Side-chain swaps in a minibinder designed against a FixH family protein

The starting design was a 91-residue minibinder, modelled with its β-sheet lying against the strands and loops of a FixH family protein from an Acidobacteriaceae bacterium. All structures and binding effects described here were computed, and would need to be confirmed by experiment.

Target sequence: MKWLAFEEPAQNGRSVERAAGRAAGFYPCLGARSRALCALVACAFGLLFAQERPGNFQLRLEPTAVLQANAPIPFRITVKDALGKPLIAAKVTLQIETPQHEQAKVFQAPAIDQGVYMAKPVFPSAGLWNVYVEARRNDEMTARTSEYNVRESLE

Starting design: MKVIEFEDEDGVRIRFFHFDDDPDVYYIFLYSPSRKTSYRITVYKENGKYFIFLRRENDPRIRSFKFKNPEDAREALKIIIELVREDLRRD

The two are predicted to dock like this:
Amino acid sequence: MKWLAFEEPAQNGRSVERAAGRAAGFYPCLGARSRALCALVACAFGLLFAQERPGNFQLRLEPTAVLQANAPIPFRITVKDALGKPLIAAKVTLQIETPQHEQAKVFQAPAIDQGVYMAKPVFPSAGLWNVYVEARRNDEMTARTSEYNVRESLE
Amino acid sequence: MKVIEFEDEDGVRIRFFHFDDDPDVYYIFLYSPSRKTSYRITVYKENGKYFIFLRRENDPRIRSFKFKNPEDAREALKIIIELVREDLRRD
């Protein structure tokens, strides 16, 4: 059973049918009972349980080929725990987008070795791109963003 | 992978990402073009527990929340999204 299923908005193109009810209806509205829960979560969020835990994994992100548009570019992602041991069985994802947060795409990075993960993004155009990598296991997460200059496709 | 993207009534751009072969994780990106500020939320299940990670752009700190059941996680996610939207809507 999916615990976070969301209904997709109407797909009449990418026209911003910003029907406030549709955006608001994407999540259940808070009721009176939920207001008590909101107060408890807000307290935990702000004061009682809002512990900020910096990510303790060591992330290394390396492209292993020339960064060219319109070709899969293998990125090696090495993940180690705080003690420098390979982090096995982590969930690793890589996201690309322009610095203006356009043309976003997300890629899974399956394990290729102990503590080593690989994603193969395709950059749709040359220029500057942000590459955001996130590694998670249980209640720990570490993320980093790096900027790369992508060359035009070779002919 | 499915991507849902829209803009709310306050101009906040919201993207949802999920992979069809991993239904227990969702990625949410919220961005205000006028504030030039964004948040990333990762919501996922692992080992019978439910996690929400929240990160603001250019903030190295990651806020994390853990729940034992999906109902509490869903309610917390709604509240977190509304708080993020409120923070982003202010000019």

In the polar part of the interface, binder Arg15 and Arg40 formed salt bridges with target Glu97, while binder Tyr27, Thr42, Tyr44 and Phe53 gathered around target Arg136. To one side, binder Phe17 and Phe19 covered target Val106. To the other, the binder's fourth and fifth strands met the target loop carrying Asn138 and Asp139. Each mutant was made from, and compared with, the best design up to that point, called the parent.

With tyrosine in place of Phe51 and methionine in place of Phe53, both in the binder's fifth strand, the predicted affinity rose. Tyr51 lay against target Asn138 and Asp139 as the phenylalanine had. Met53 kept target Asp139 and Met141 but gave up Arg136 and Glu140. The binder shifted, bringing its Tyr27 against target Glu134 and its Ser64 into a backbone hydrogen bond with target Gln51. Flexible methionine may have let the sheet settle better, although neither swap was tested alone. This mutant became the parent.

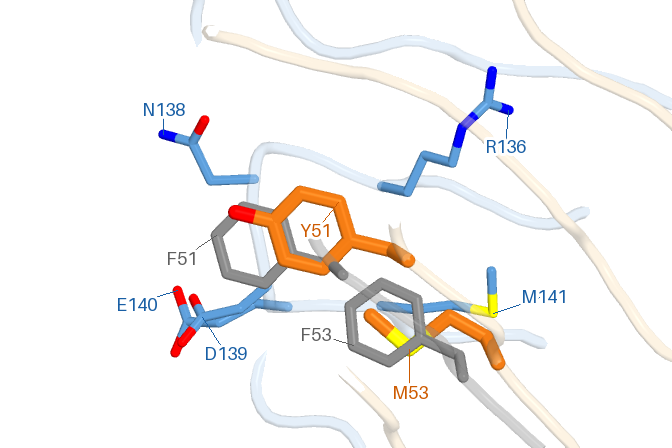
Tyr51 and Met53 near target Arg136, Asn138, Asp139 and Met141, with old side chains gray, new ones orange and target residues blue. Here and below, any dashes link polar atoms that lie close in one sampled model; the discussion ignores those that don't recur across predictions.

The modelled complex suggested that lysine in place of Arg15, with arginine in place of Tyr44, loosened binding greatly. In the parent, Arg15 had paired with target Glu97 and hydrogen-bonded to the backbone of His101, while Tyr44 had rested on target Arg136 and bonded to the backbone of Asn138. The mutant could not be placed reliably, so the shorter reach of lysine and repulsion between Arg44 and target Arg136 remained conjectures.

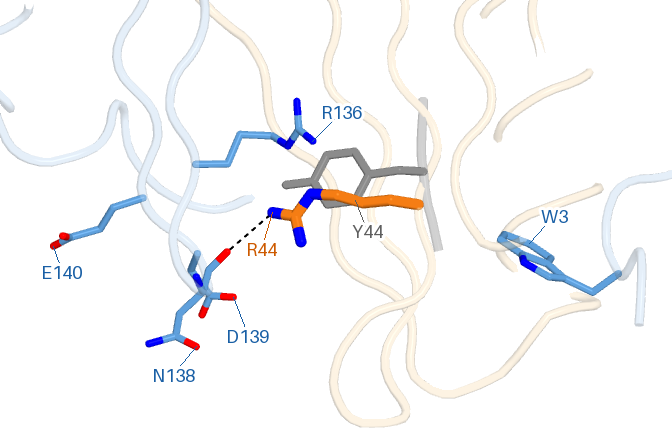
Arginine in place of Tyr44, with target Trp3, Arg136 and Asn138.

Against the parent, tryptophan in place of Met1 and histidine in place of Arg63 likely tied on binding. The first strand lost its contact with target Val106, and the sixth strand its salt bridge to target Glu52. As the pose moved, binder Phe19 reached target Thr93 and binder Leu83 reached target Val41. Either these gains compensated or the lost contacts had contributed little, and the parent was kept.

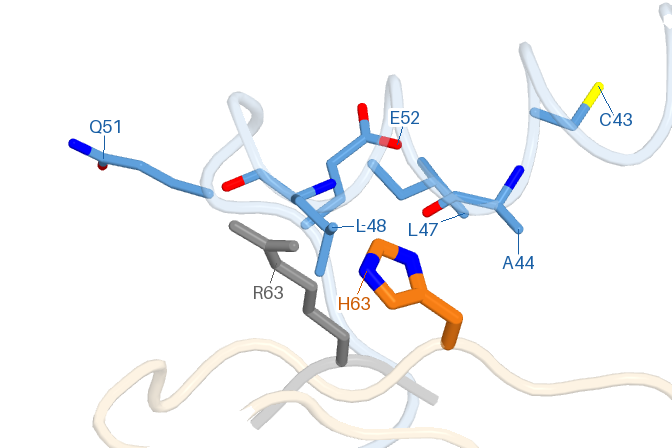
Histidine in place of Arg63, with target Leu48, Gln51 and Glu52.

With tryptophan in place of Thr42 and aspartate in place of Arg74, the modelled interface was plausibly far less stable. Thr42, in the fourth strand, had hydrogen-bonded to target Glu134 and fitted against Arg136 and Met141, whereas Arg74, in the helix, had only grazed target Trp3. No dependable pose emerged. A bulky indole might well have overfilled the threonine's site, though the charge reversal could also have contributed.

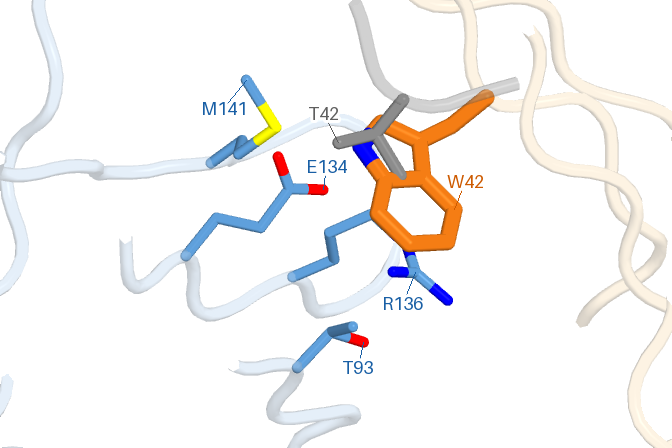
Tryptophan in place of Thr42, among target Thr93, Glu134, Arg136 and Met141.

With aspartate in place of Tyr44 and isoleucine in place of Leu83, binding was predicted to be reduced. Asp44 formed salt bridges with target Lys91 and Arg136, replacing the ring's packing on Arg136 and the hydrogen bond to Asn138. Position 83, in the helix, had no lasting target contact in either form. The new charge pairs apparently did not repay the losses, perhaps because charged groups are costly to withdraw from water.

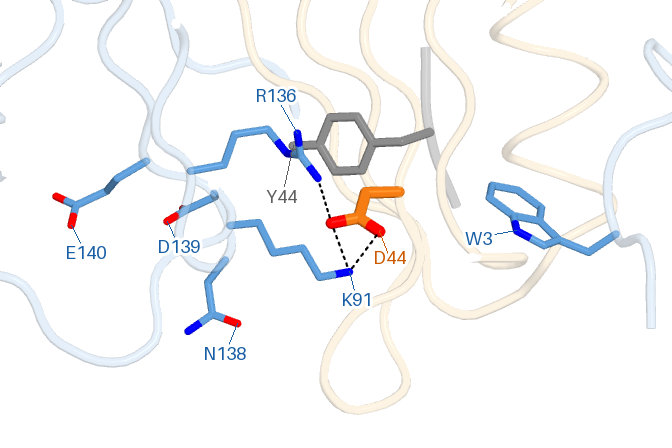
Aspartate in place of Tyr44, with target Lys91, Arg136 and Asn138.

The mutant with tryptophan in place of His18 and phenylalanine in place of Arg40 was expected to bind more weakly than the parent. Phe40, in the fourth strand, still lay against target Tyr132 but could offer neither the hydrogen bond to Gln95 nor the salt bridge to Glu97. Position 18 lost only a faint contact with target Lys2, which made the missing polar head of the arginine the likelier cause.

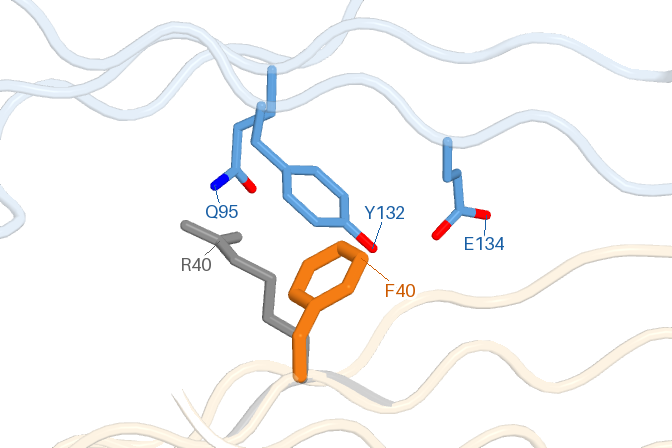
Phenylalanine in place of Arg40 near target Gln95, Tyr132 and Glu134, with the old binder laid onto the new pose.

With leucine in place of Met53 and glutamate in place of Ile62, the predicted affinity fell sharply. Leu53 stayed on target Met141 but exchanged Asp139 for Arg136. Glu62, in a loop, also touched target Met141, but the backbone hydrogen bond from this position to target Arg53 was gone. Setting a carboxylate against a nonpolar methionine may have been costly, and a new salt bridge from binder Asp22 to target Lys91 did not rescue the shifted pose.

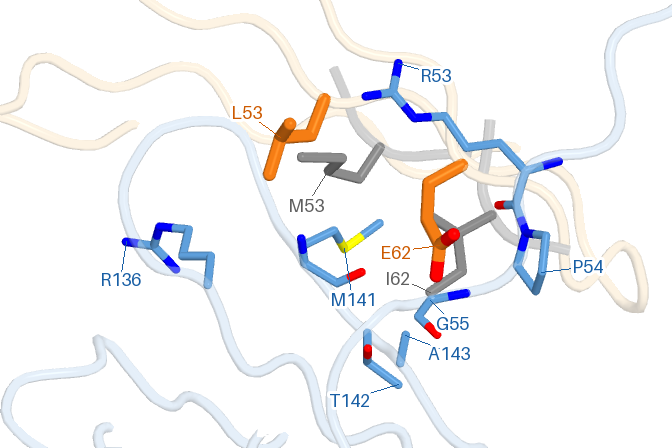
The swaps to Leu53 and Glu62, with target Arg53, Arg136 and Met141.

The modelled complex suggested that methionine in place of Tyr50 and valine in place of Arg61 left binding essentially unchanged. Met50 took over the packing on target Trp3, so a ring seemed unnecessary there. Val61 gave up the salt bridge to target Glu52 but touched both Glu52 and Arg53, and binder Leu83 gained target Phe45. Neither swap was carried forward.

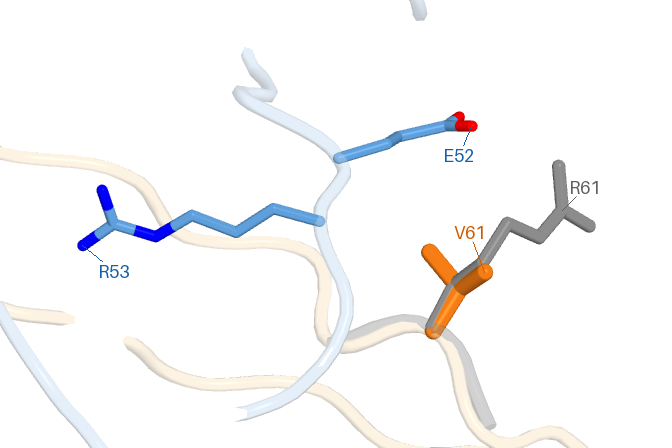
Valine in place of Arg61 beside target Glu52 and Arg53, with the old binder laid onto the new pose.

Against the parent, tryptophan in place of Tyr44 and phenylalanine in place of Met53 likely lost on predicted binding. Trp44 spread across target Lys91, Arg136, Arg137 and Asn138 without the tyrosine's hydrogen bond, and the restored Phe53 again reached target Arg136. Binder Tyr27 meanwhile came away from target Thr93 and Glu134. Two enlarged side chains around the same arginine may have displaced the neighbouring part of the sheet.

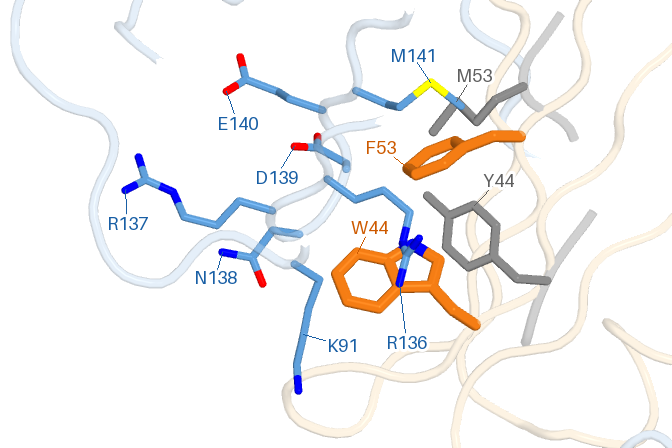
The swaps to Trp44 and Phe53, with target Lys91 and Arg136 through Met141.

With tyrosine in place of Phe19 and leucine in place of Ser38, the computed interface was plausibly less stable. The new hydroxyl at loop position 19 bonded to the target backbone at Val106 and Phe107, and Leu38 pressed on target His101, which serine had scarcely reached. However, binder Asp21 lost its hydrogen bond to target Gln108, and binder Phe29 left His101. The added contacts seemed to come at the expense of existing ones.

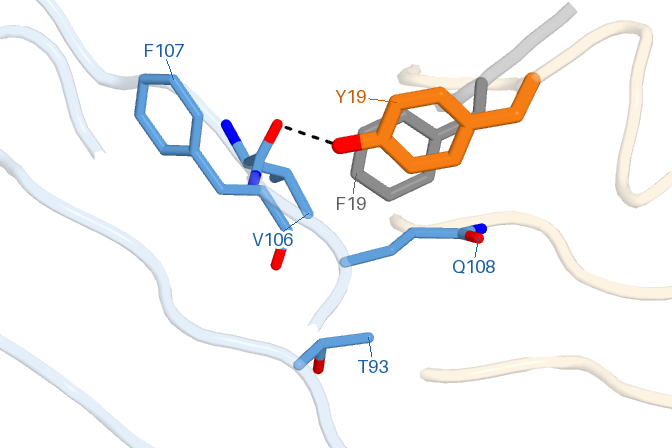
Tyrosine in place of Phe19, with target Thr93, Val106, Phe107 and Gln108.

With arginine in place of Tyr26 and glutamine in place of Glu46, binding was presumably reduced, judging from the model. Tyr26, in the third strand, had covered target Leu4, whereas arginine found no stable partner. Gln46 kept the hydrogen bond to the backbone of target Asn138 but no longer packed against Arg137 and Asn138. Losing either the hydrophobic contact or the negative charge near target Arg137 could have been responsible.

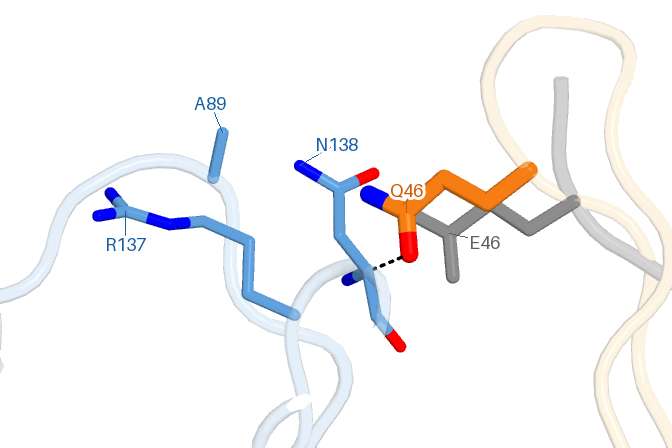
Glutamine in place of Glu46, with target Ala89, Arg137 and Asn138.

The mutant with glutamate in place of Arg40 and lysine in place of Glu46 was expected to bind far more weakly. Its pose was too uncertain to interpret, but the parent's contacts suggested a reason. These fourth-strand swaps put an acid where arginine had paired with target Glu97, and a base where glutamate had lain against target Arg137, so both could have brought like charges together.

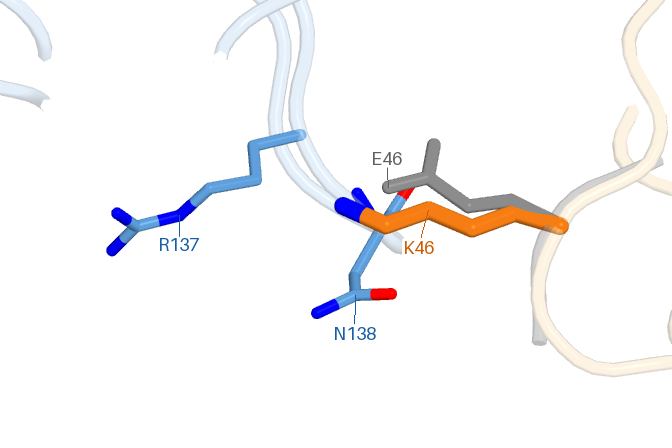
Lysine in place of Glu46 near target Arg137 and Asn138, with the mutant laid onto the parent's pose.

With leucine in place of Arg13 and lysine in place of Arg55, the predicted affinity stayed about where it was. Each swap removed a hydrogen bond to the target backbone, at His101 and Ala143 respectively, although Lys55 still leaned on Ala143. Such bonds may gain little over the bonds that the same groups make with water. The parent was retained.

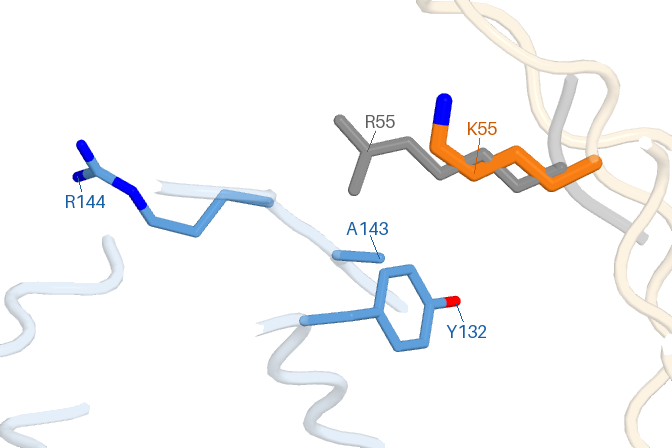
Lysine in place of Arg55, with target Tyr132, Ala143 and Arg144.

The modelled complex suggested that arginine in place of Pro23 and phenylalanine in place of Tyr26 did not appreciably change binding. Loop position 23 only brushed the target's amino terminus before and after. Phe26 kept target Leu4 and added Phe6, implying that this nonpolar patch had little need of the hydroxyl. These swaps were not kept either.

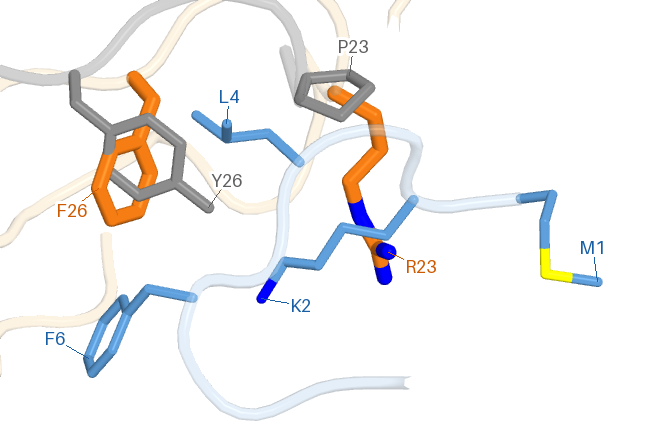
The swaps to Arg23 and Phe26, with target Met1, Lys2, Leu4 and Phe6.

Against the parent, tryptophan in place of Asp21 and threonine in place of Ile28 likely tied on computed binding. Trp21 traded a hydrogen bond to target Gln108 for packing on Val106 and Gln108, while position 28 still made no lasting contact. In the shifted pose, binder Asp22 paired with target Arg136, but binder Phe19 left target Phe107 and Gln108. Gains and losses appeared to cancel, and the parent stood.

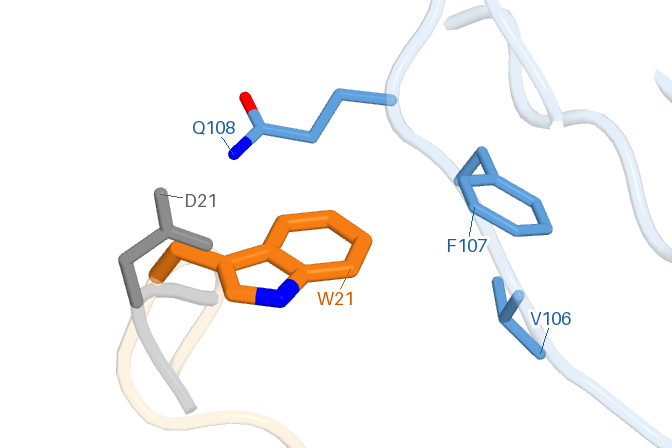
Tryptophan in place of Asp21, with target Val106, Phe107 and Gln108.

With phenylalanine in place of Tyr27 and alanine in place of Ser38, the modelled interface was plausibly more stable. Phe27, in the third strand, stayed against target Thr93 and Glu134 but lost the hydrogen bond to Arg136. Ala38, like serine, hardly touched target His101. The pose adjusted so that binder Phe19 met target Thr93 and binder Glu57 hydrogen-bonded to His101. Shedding a partly buried hydroxyl may have helped, though the two swaps could not be separated. This mutant became the parent.

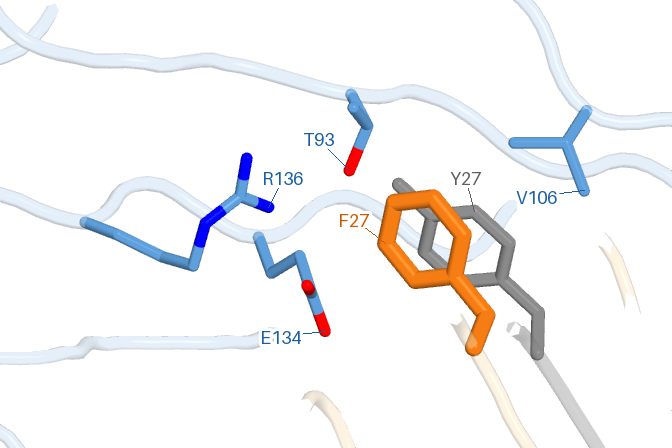
Phenylalanine in place of Tyr27, with target Thr93, Val106, Glu134 and Arg136.

With tryptophan in place of Tyr44 and lysine in place of Glu75, binding was predicted to be reduced relative to the new parent. Trp44 lay on target Arg136 and Met141 with no hydrogen bond to Asn138, and binder Met53 slipped off target Asp139. Position 75, in the helix, had no persistent target contact before or after, so suspicion fell mainly on the larger ring.

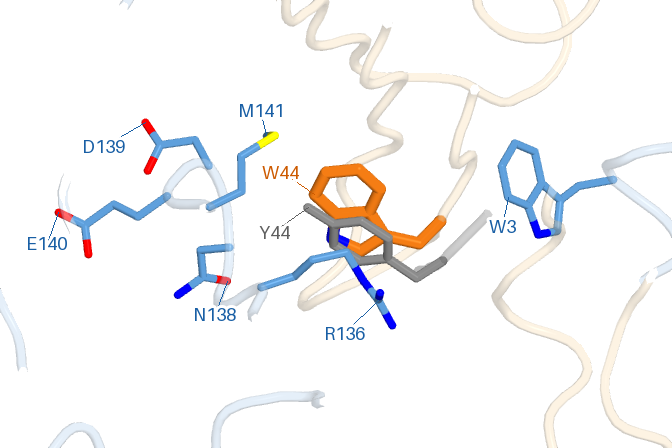
Tryptophan in place of Tyr44, with target Arg136, Asn138, Asp139 and Met141.

The mutant with tryptophan in place of both Tyr44 and Phe65 was expected to bind more weakly than the parent. Here Trp44 preserved both the contact with target Arg136 and the bond to the Asn138 backbone, and Trp65, in the sixth strand, gained target Ala50. Yet binder Thr42 lost its packing on target Glu134, and binder Met53 again left Asp139. Bulk therefore seemed a better explanation for all the Trp44 mutants than a missing hydrogen bond.

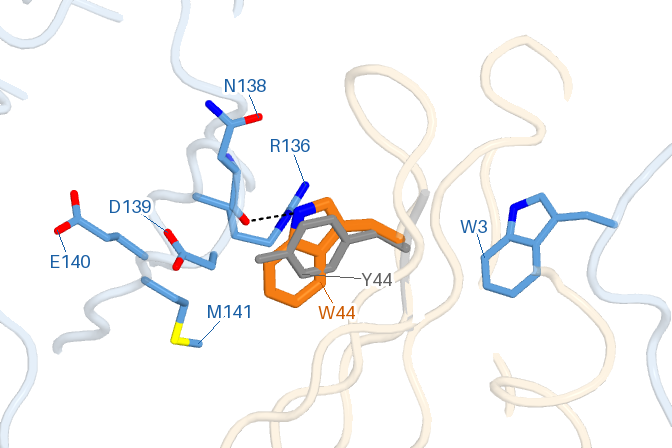
Tryptophan in place of Tyr44, with target Trp3, Arg136, Asn138 and Asp139.

The best design overall carried phenylalanine in place of Tyr27, alanine in place of Ser38, tyrosine in place of Phe51 and methionine in place of Phe53. It was predicted to bind better than the starting design, and its interface was modelled with confidence.

Final design: MKVIEFEDEDGVRIRFFHFDDDPDVYFIFLYSPSRKTAYRITVYKENGKYYIMLRRENDPRIRSFKFKNPEDAREALKIIIELVREDLRRD

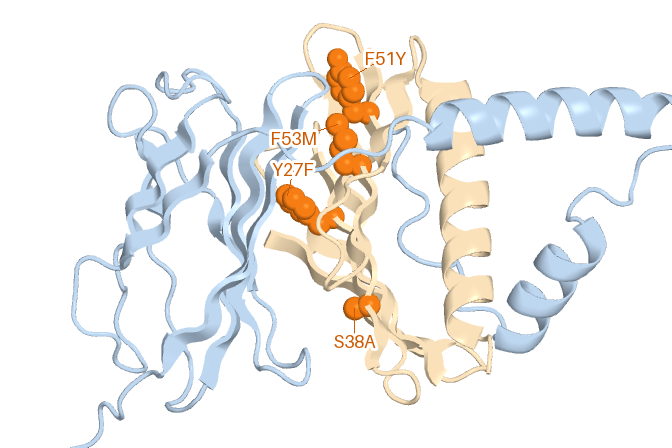
The final complex, with the target pale blue, the binder pale orange and side chains that differ from the start as orange spheres.

Because the swaps came in pairs, preferences at single positions remained inferences. The predictions favored a binder with arginines at 15 and 40 facing target Glu97, a small hydrogen-bonding threonine at 42 against target Glu134, tyrosine at 44 on target Arg136, and glutamate at 46 beside target Arg137 and Asn138. Around this core they favored nonpolar packing, with binder Phe19 on target Val106, a ring at 26 on target Leu4, and binder Ile62 on target Met141. The predicted gains came from modest changes, Phe27 with Ala38 and Met53 with Tyr51, while binder positions 1, 13, 21, 23, 28, 50, 55, 61 and 63 tolerated the swaps tried. The predictions disfavored reversed charges at 40 and 46, a charge at 44 or an acid at 62, and extra bulk at 42 or 44, even where the new side chain made contacts of its own.